Fitting a small helical binder to a DUF4065 domain

Oily side chains gain from being buried, while charged ones give up favorable contacts with water when they are covered. The site considered here, on a DUF4065 domain-containing protein, mixes the two: leucines and other nonpolar residues lie among lysines, arginines and acids, spread over helices and loops. A binder has to accommodate both on one surface.

The target sequence is: MMMTLQEAKLLNAIKYFVKNTNNVGRTKLFKLLYFWDFRFFEKHGKSITDLQYFTYPFGPVPDKLYNEIKEDKLPSYLNDDLVFEDSQEFDEDNEFKPFKVLLRDKKIDMAVFTPYEEEALKEVAYIFKDATASEMTEASHIHNSPWSKTLKEKGRFQEIDYFLAKSESTPYDDEEIRERMFLRENLLHNDYD

The starting design, a 63-residue minibinder with three helices, is: MEFIKEIIKEVIENLKEFLKKDPDNKLAQELLEKLEKALKNIEKKEDESDDEAREALEYLSFI

Structure prediction before any mutation:
Amino acid sequence: MMMTLQEAKLLNAIKYFVKNTNNVGRTKLFKLLYFWDFRFFEKHGKSITDLQYFTYPFGPVPDKLYNEIKEDKLPSYLNDDLVFEDSQEFDEDNEFKPFKVLLRDKKIDMAVFTPYEEEALKEVAYIFKDATASEMTEASHIHNSPWSKTLKEKGRFQEIDYFLAKSESTPYDDEEIRERMFLRENLLHNDYD
Amino acid sequence: MEFIKEIIKEVIENLKEFLKKDPDNKLAQELLEKLEKALKNIEKKEDESDDEAREALEYLSFI
């Protein structure tokens, strides 16, 4: 099998966001993914993609994906369907130069998402449909957000702990979430024999 | 859908290996039972396999 479940969800979520939101460059896309994963963790106690997000100066960045794009080393499951235009540095002074994400193949396989994952995907796309990169950055900087807490406590370029997304509305306690994460790691691990 | 069917088969095999190490894990036992049932239904219903695959993914939502 060439693609894991998490990889299939990532590919099709990127396609969904590109087709269903406006002004989608690399910077906006990373934040859409962050809000999708962290919102889902708040509501359901798990990440959808298992991407690791880091405290970059202008907001949360999934640094593995960012480096793959920057170094022109995208894995085939993304590269076959997606084009990331050459990027400039992140620059919040000038919102007018969006770094574009384009689709070679516009077909989206929504069947890879559970109903709850699809609901969260649509919610994030709806909320941020017309948001600019600058507005997405401001949203990620909200007081007490996971990005803001990590920046304050650990500094820049640090991994943002998904558990910081928990609220009183999260249905599971830490131990329950860790038990489920342990089971999932043994069932869906990408680089494991 | 062939992709989702392959995912379900892989998860079933991994659950069986997991249960050798932790045989009393009720969450894993329940998931295995539900995924095996879903796979059986998918293999019986050629034109409706996508609906059965999405049901199997719903069981994964508990982890």

Nothing here was measured, and every structure and every verdict on binding comes from prediction. Each variant carries mutations in the binder and is compared with the reference, the best design so far. At the outset that is the starting design, which has no reliable placement on the target and so no contacts we can assign to its residues.

The first variant, F18H/R54W, puts a more polar ring in helix 1 and replaces a positive charge in helix 3 with a large aromatic. It ranks worse. The binder still has no dependable pose, so contacts cannot tell us why.

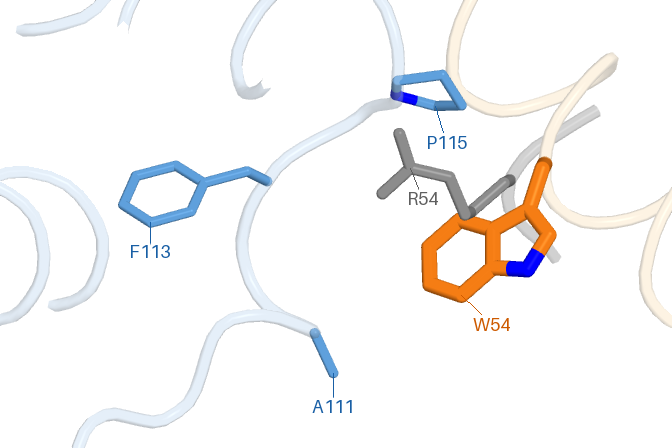
R54W near target A111, F113 and P115, with the old binder laid onto the new pose, the old side chain in gray, the new one in orange and target residues in blue. Each close-up shows one of several predicted models, with close polar atoms joined by dashes; the description keeps to bonds found in a majority of the models.

E6M/A28Y trades an acid in helix 1 for methionine and a small helix 2 residue for tyrosine. This also ranks worse, with the placement unresolved. A tyrosine may be hard to fit where an alanine was, but either mutation could be responsible.

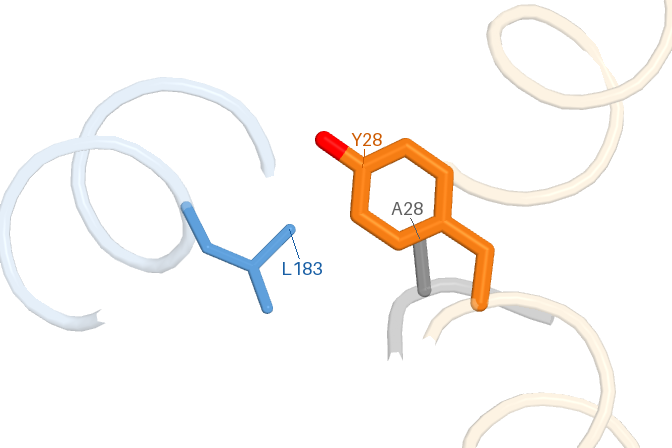
A28Y beside target L183.

M1Q/R54F makes the first residue polar and tries a smaller aromatic at position 54. The ranking hardly moves, and no clear interface appears.

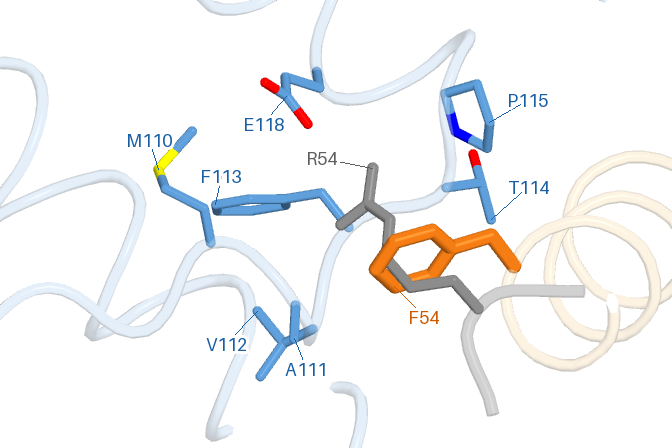
R54F with target residues M110 through P115 and E118.

E58G/I63L removes an acidic side chain from helix 3 and shifts the branch point of the binder's terminal residue. The variant comes out about level with the reference, again without a settled pose.

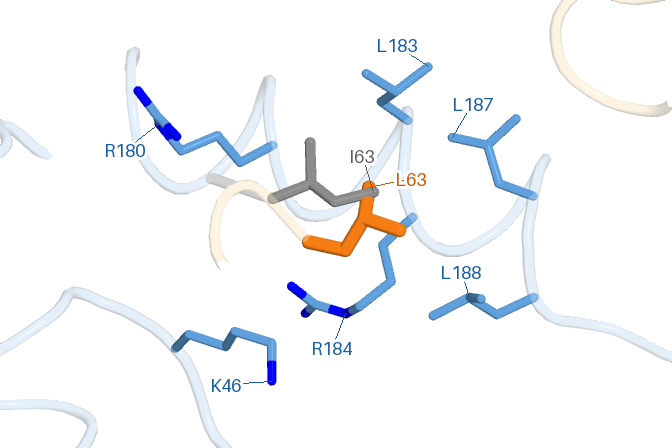
I63L with target K46, R180, L183, R184, L187 and L188.

E33A replaces a helix 2 glutamate with helix-friendly alanine. Losing this charge makes no real difference to the ranking and leaves the position of the binder uncertain.

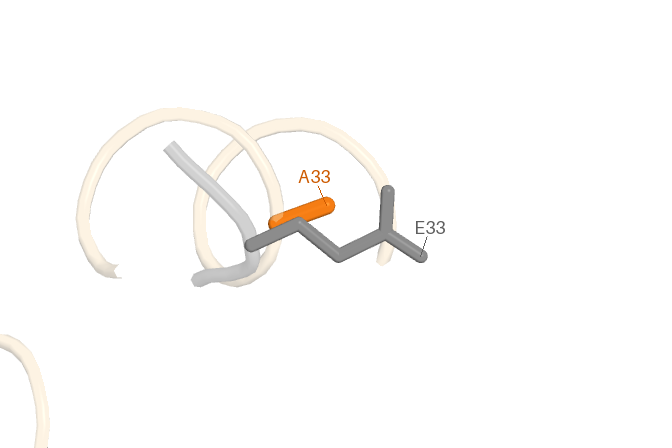
E33A, with no target residue close enough to draw.

E6K/L57V reverses a charge in helix 1 and shortens a leucine in helix 3. It ranks much like the reference, and there are no trustworthy contacts to interpret.

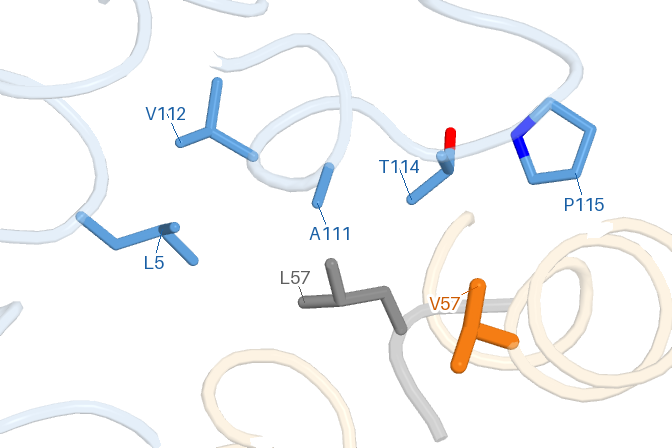
L57V with target L5, A111, V112, T114 and P115.

N14L/L60W swaps a helix 1 amide for leucine and enlarges a helix 3 leucine to tryptophan. The result ranks worse. Adding hydrophobic bulk at these two places does not give the binder a defined pose.

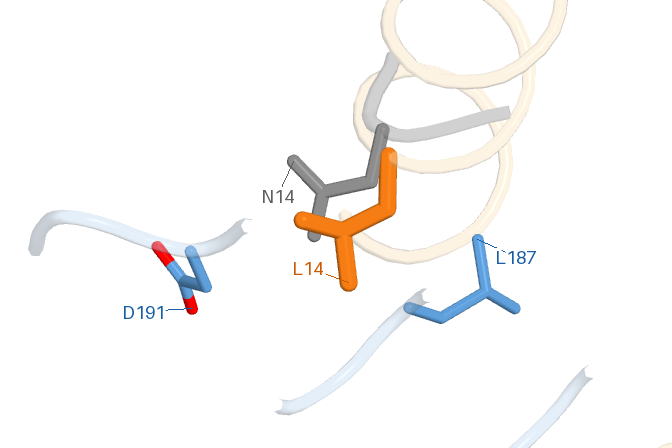
N14L near target L187 and D191, with the old binder laid onto the new pose.

L57G/I63V trims two nonpolar side chains toward the C terminus. It falls below the reference and remains unplaced. Glycine tends to destabilize helices, which might contribute, though E58G was tolerated in an earlier pair.

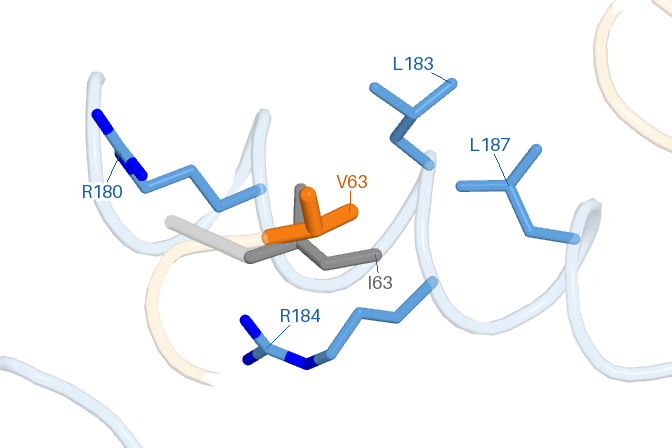
I63V with target R180, L183, R184 and L187.

E6P puts proline, which usually disrupts a helix, early in helix 1. The ranking is essentially unchanged. With no reliable pose before or after, this says little about what a formed interface would tolerate. The starting design is still the reference.

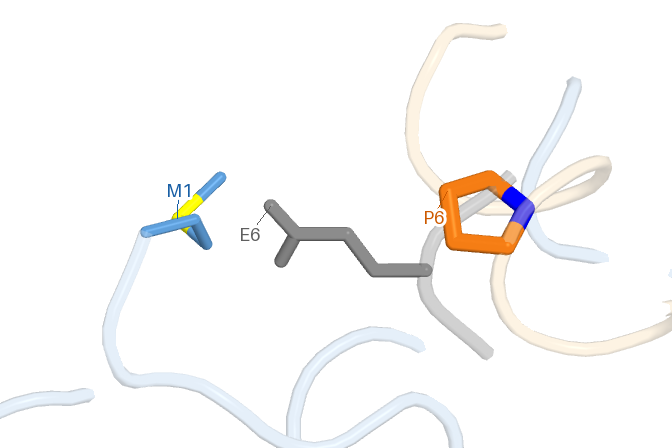
E6P near target M1.

L15A/I63L shrinks a helix 1 leucine and revisits the terminal leucine, neither position having any established contact. This variant ranks better and becomes the reference, and a definite pose emerges. Binder A15 rests against target L187. Binder L63 lies against target L183 and R184, with a hydrogen bond from its backbone to R184. A smaller residue at 15 may let the binder settle against this leucine-rich target helix. Since I63L brought no gain alongside E58G, it is tempting to credit L15A, but neither mutation is tested alone.

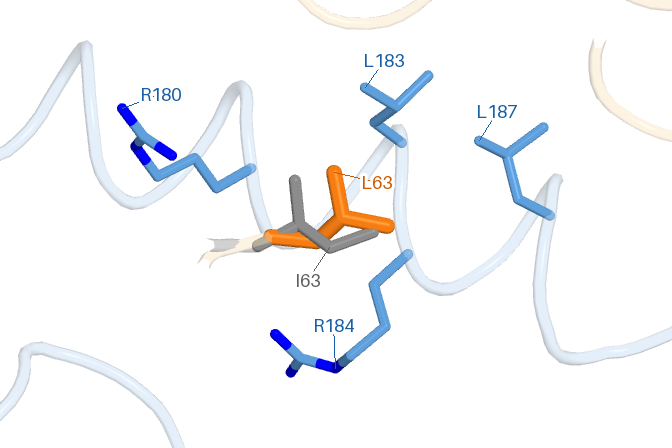
I63L with target R180, L183, R184 and L187.

E10Q turns a helix 1 acid that only grazes target N190 into an amide of nearly the same shape. It ranks far better and is carried forward. Q10 now packs against N190, and the contacts of helix 1 shift: binder I7 reaches target T4, binder V11 moves from target L187 to L188, and binder N14 hydrogen bonds to the backbone of target H189. Binder A15 and A28 lose their contacts with target L187 and L183, respectively.

As a lone mutation, E10Q earns the credit. The likely reason is that target N190 is followed by the acidic D191, which could repel a glutamate. Glutamine removes the charge while keeping the ability to hydrogen bond.

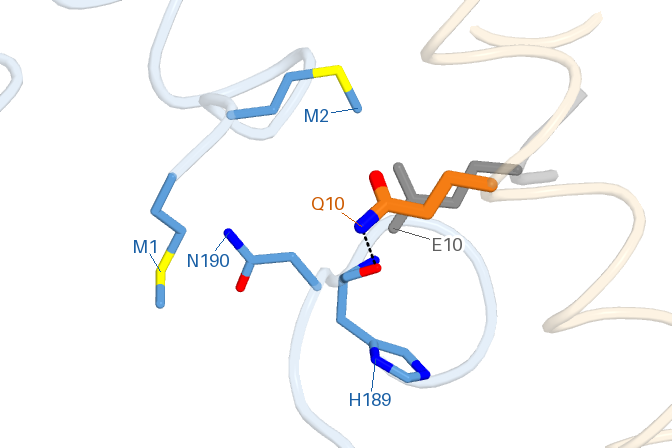
E10Q with target M1, M2, H189 and N190.

M1A/Q10L shortens the binder's first residue, which brushes target A111, and replaces the glutamine that lies against target N190. It ranks far worse. A1 makes no lasting contact, and L10 only skims target M2 and L187 through N190. Binder I7 loses target T4, binder V11 slips back to target L187, and binder S61 loses its hydrogen bond to target K9. New bonds from binder R54 to the backbone of target F113 and to E118 do not compensate. Position 10 may need polarity as well as neutrality, although M1A could share the blame.

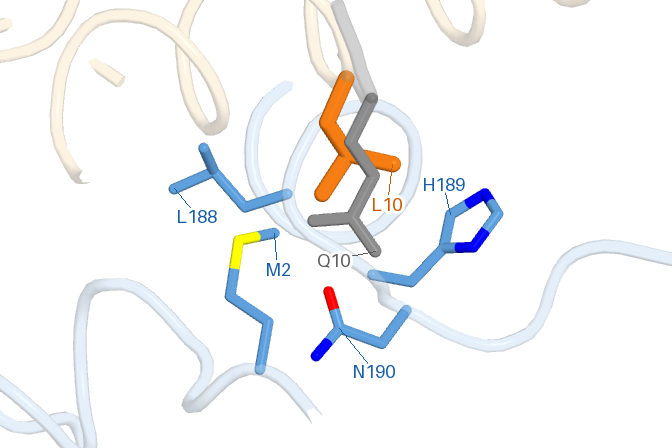
Q10L with target M2, L188, H189 and N190.

I4M/S61D changes a helix 1 isoleucine in marginal contact with target L5, and a helix 3 serine that hydrogen bonds to target K9 and, through its backbone, to K46. The pair ranks far below the reference. M4 packs against target L5 and V112. D61 keeps the backbone bond to K46, hydrogen bonds to target T114 and touches Y116, but the bond to K9 is gone.

Elsewhere, binder L57 leaves target L5, binder I7 leaves target T4, and binder V11 returns to target L187, while binder R54 touches target A111 and forms a salt bridge with E118. This resembles the previous variant, suggesting that both disturb the seating of the binder in a similar way. An acid near two lysines looks attractive, yet D61 forms no salt bridge with either. The two mutations cannot be judged separately.

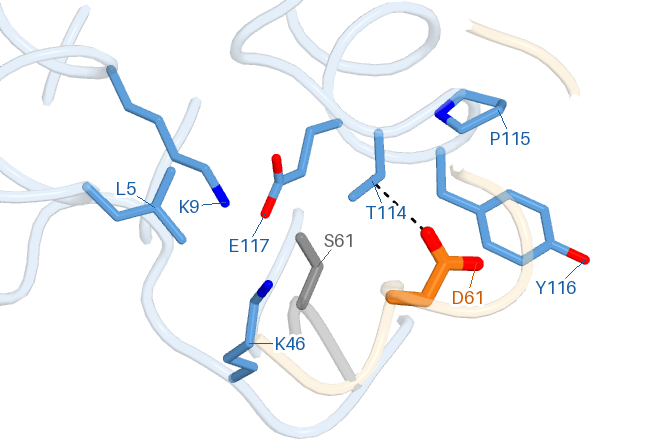
S61D with target L5, K9, K46 and T114 through E117.

I7Y/L57V enlarges a helix 1 residue that packs against target T4 and L5, and shortens a helix 3 residue that covers target L5, V112 and T114. It ranks better and takes over as the reference. Y7 keeps the old contacts, extends to target M2 and L188, and hydrogen bonds to the L188 backbone. V57 keeps its neighbors and adds target F113. Binder M1 gains target V112 and a backbone hydrogen bond to D109, and binder L27 gains target R180. In exchange, binder F3 loses target M2 and V112, and binder E6 loses target M2.

Tyrosine plausibly suits this spot because its ring can bridge nonpolar residues from both ends of the target chain while its hydroxyl finds a backbone partner. Still, the gain belongs to the pair, and the earlier neutral result with E6K/L57V came from a binder without a defined pose.

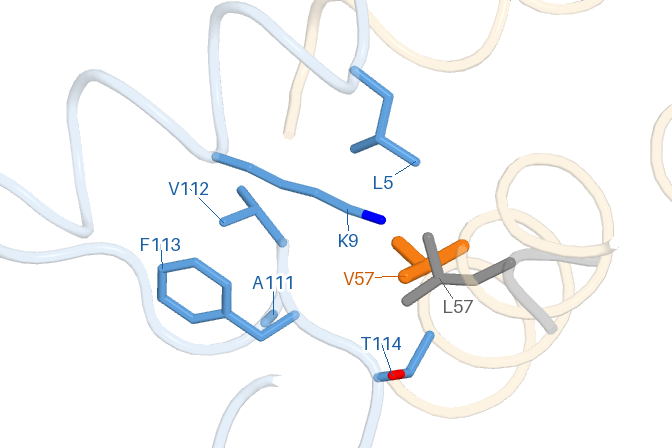
L57V with target L5, K9 and A111 through T114.

E13K reverses the charge of a helix 1 residue that has no persistent contact with the target. It ranks about the same, so the reference stays. K13 forms a salt bridge with target D191, binder Q10 bonds to the D191 backbone, and binder F3 regains target M2. These additions bring no clear benefit, perhaps because an exposed ion pair competes with water.

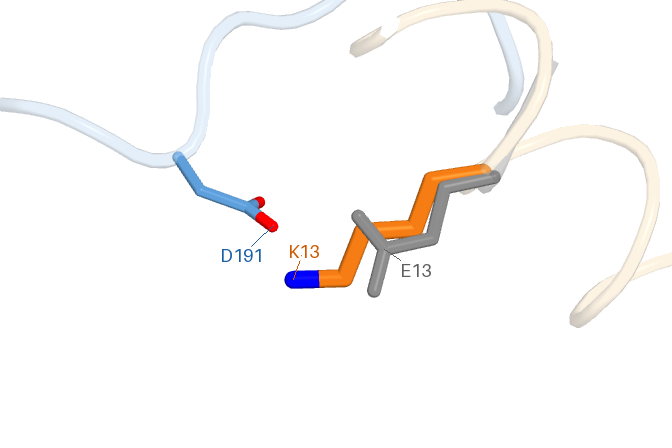
E13K beside target D191.

The best design overall therefore combines I7Y, E10Q, L15A, L57V and I63L. It ranks far better than the start, and its interface is predicted with confidence.

Its sequence is: MEFIKEYIKQVIENAKEFLKKDPDNKLAQELLEKLEKALKNIEKKEDESDDEAREAVEYLSFL

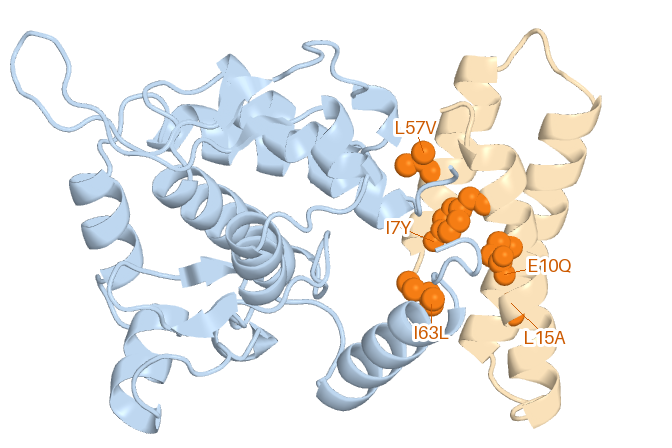
The whole final complex, with the target in pale blue, the binder in pale orange and the side chains that differ from the start as orange spheres.

The predictions favor nonpolar cover for two parts of this target. Binder F3, Y7, V57 and L60 gather around target L5, with binder M1 and V57 extending to target V112. Binder V11, F18, L27, L31 and L63 cover the stretch containing target L183, L187 and L188. Tyrosine at 7 with valine at 57, and alanine at 15 with leucine at 63, are favored as pairs.

Around this packing, the models favor neutral polar side chains. The clearest case is binder Q10, which in the final design hydrogen bonds to target D191. Binder N14 bonds to the backbone of target L187 and H189, binder N25 to target E179, and binder S61 to target K9. Backbone groups of binder residues 61 to 63 engage target K46, R180 and R184.

The main thing to avoid, by these predictions, is an acid at position 10. Leucine there and aspartate at 61 are also suspect, though each was tested only with a second mutation. An added salt bridge is not enough reason to expect tighter binding, since the variants that gain one rank no better than their reference.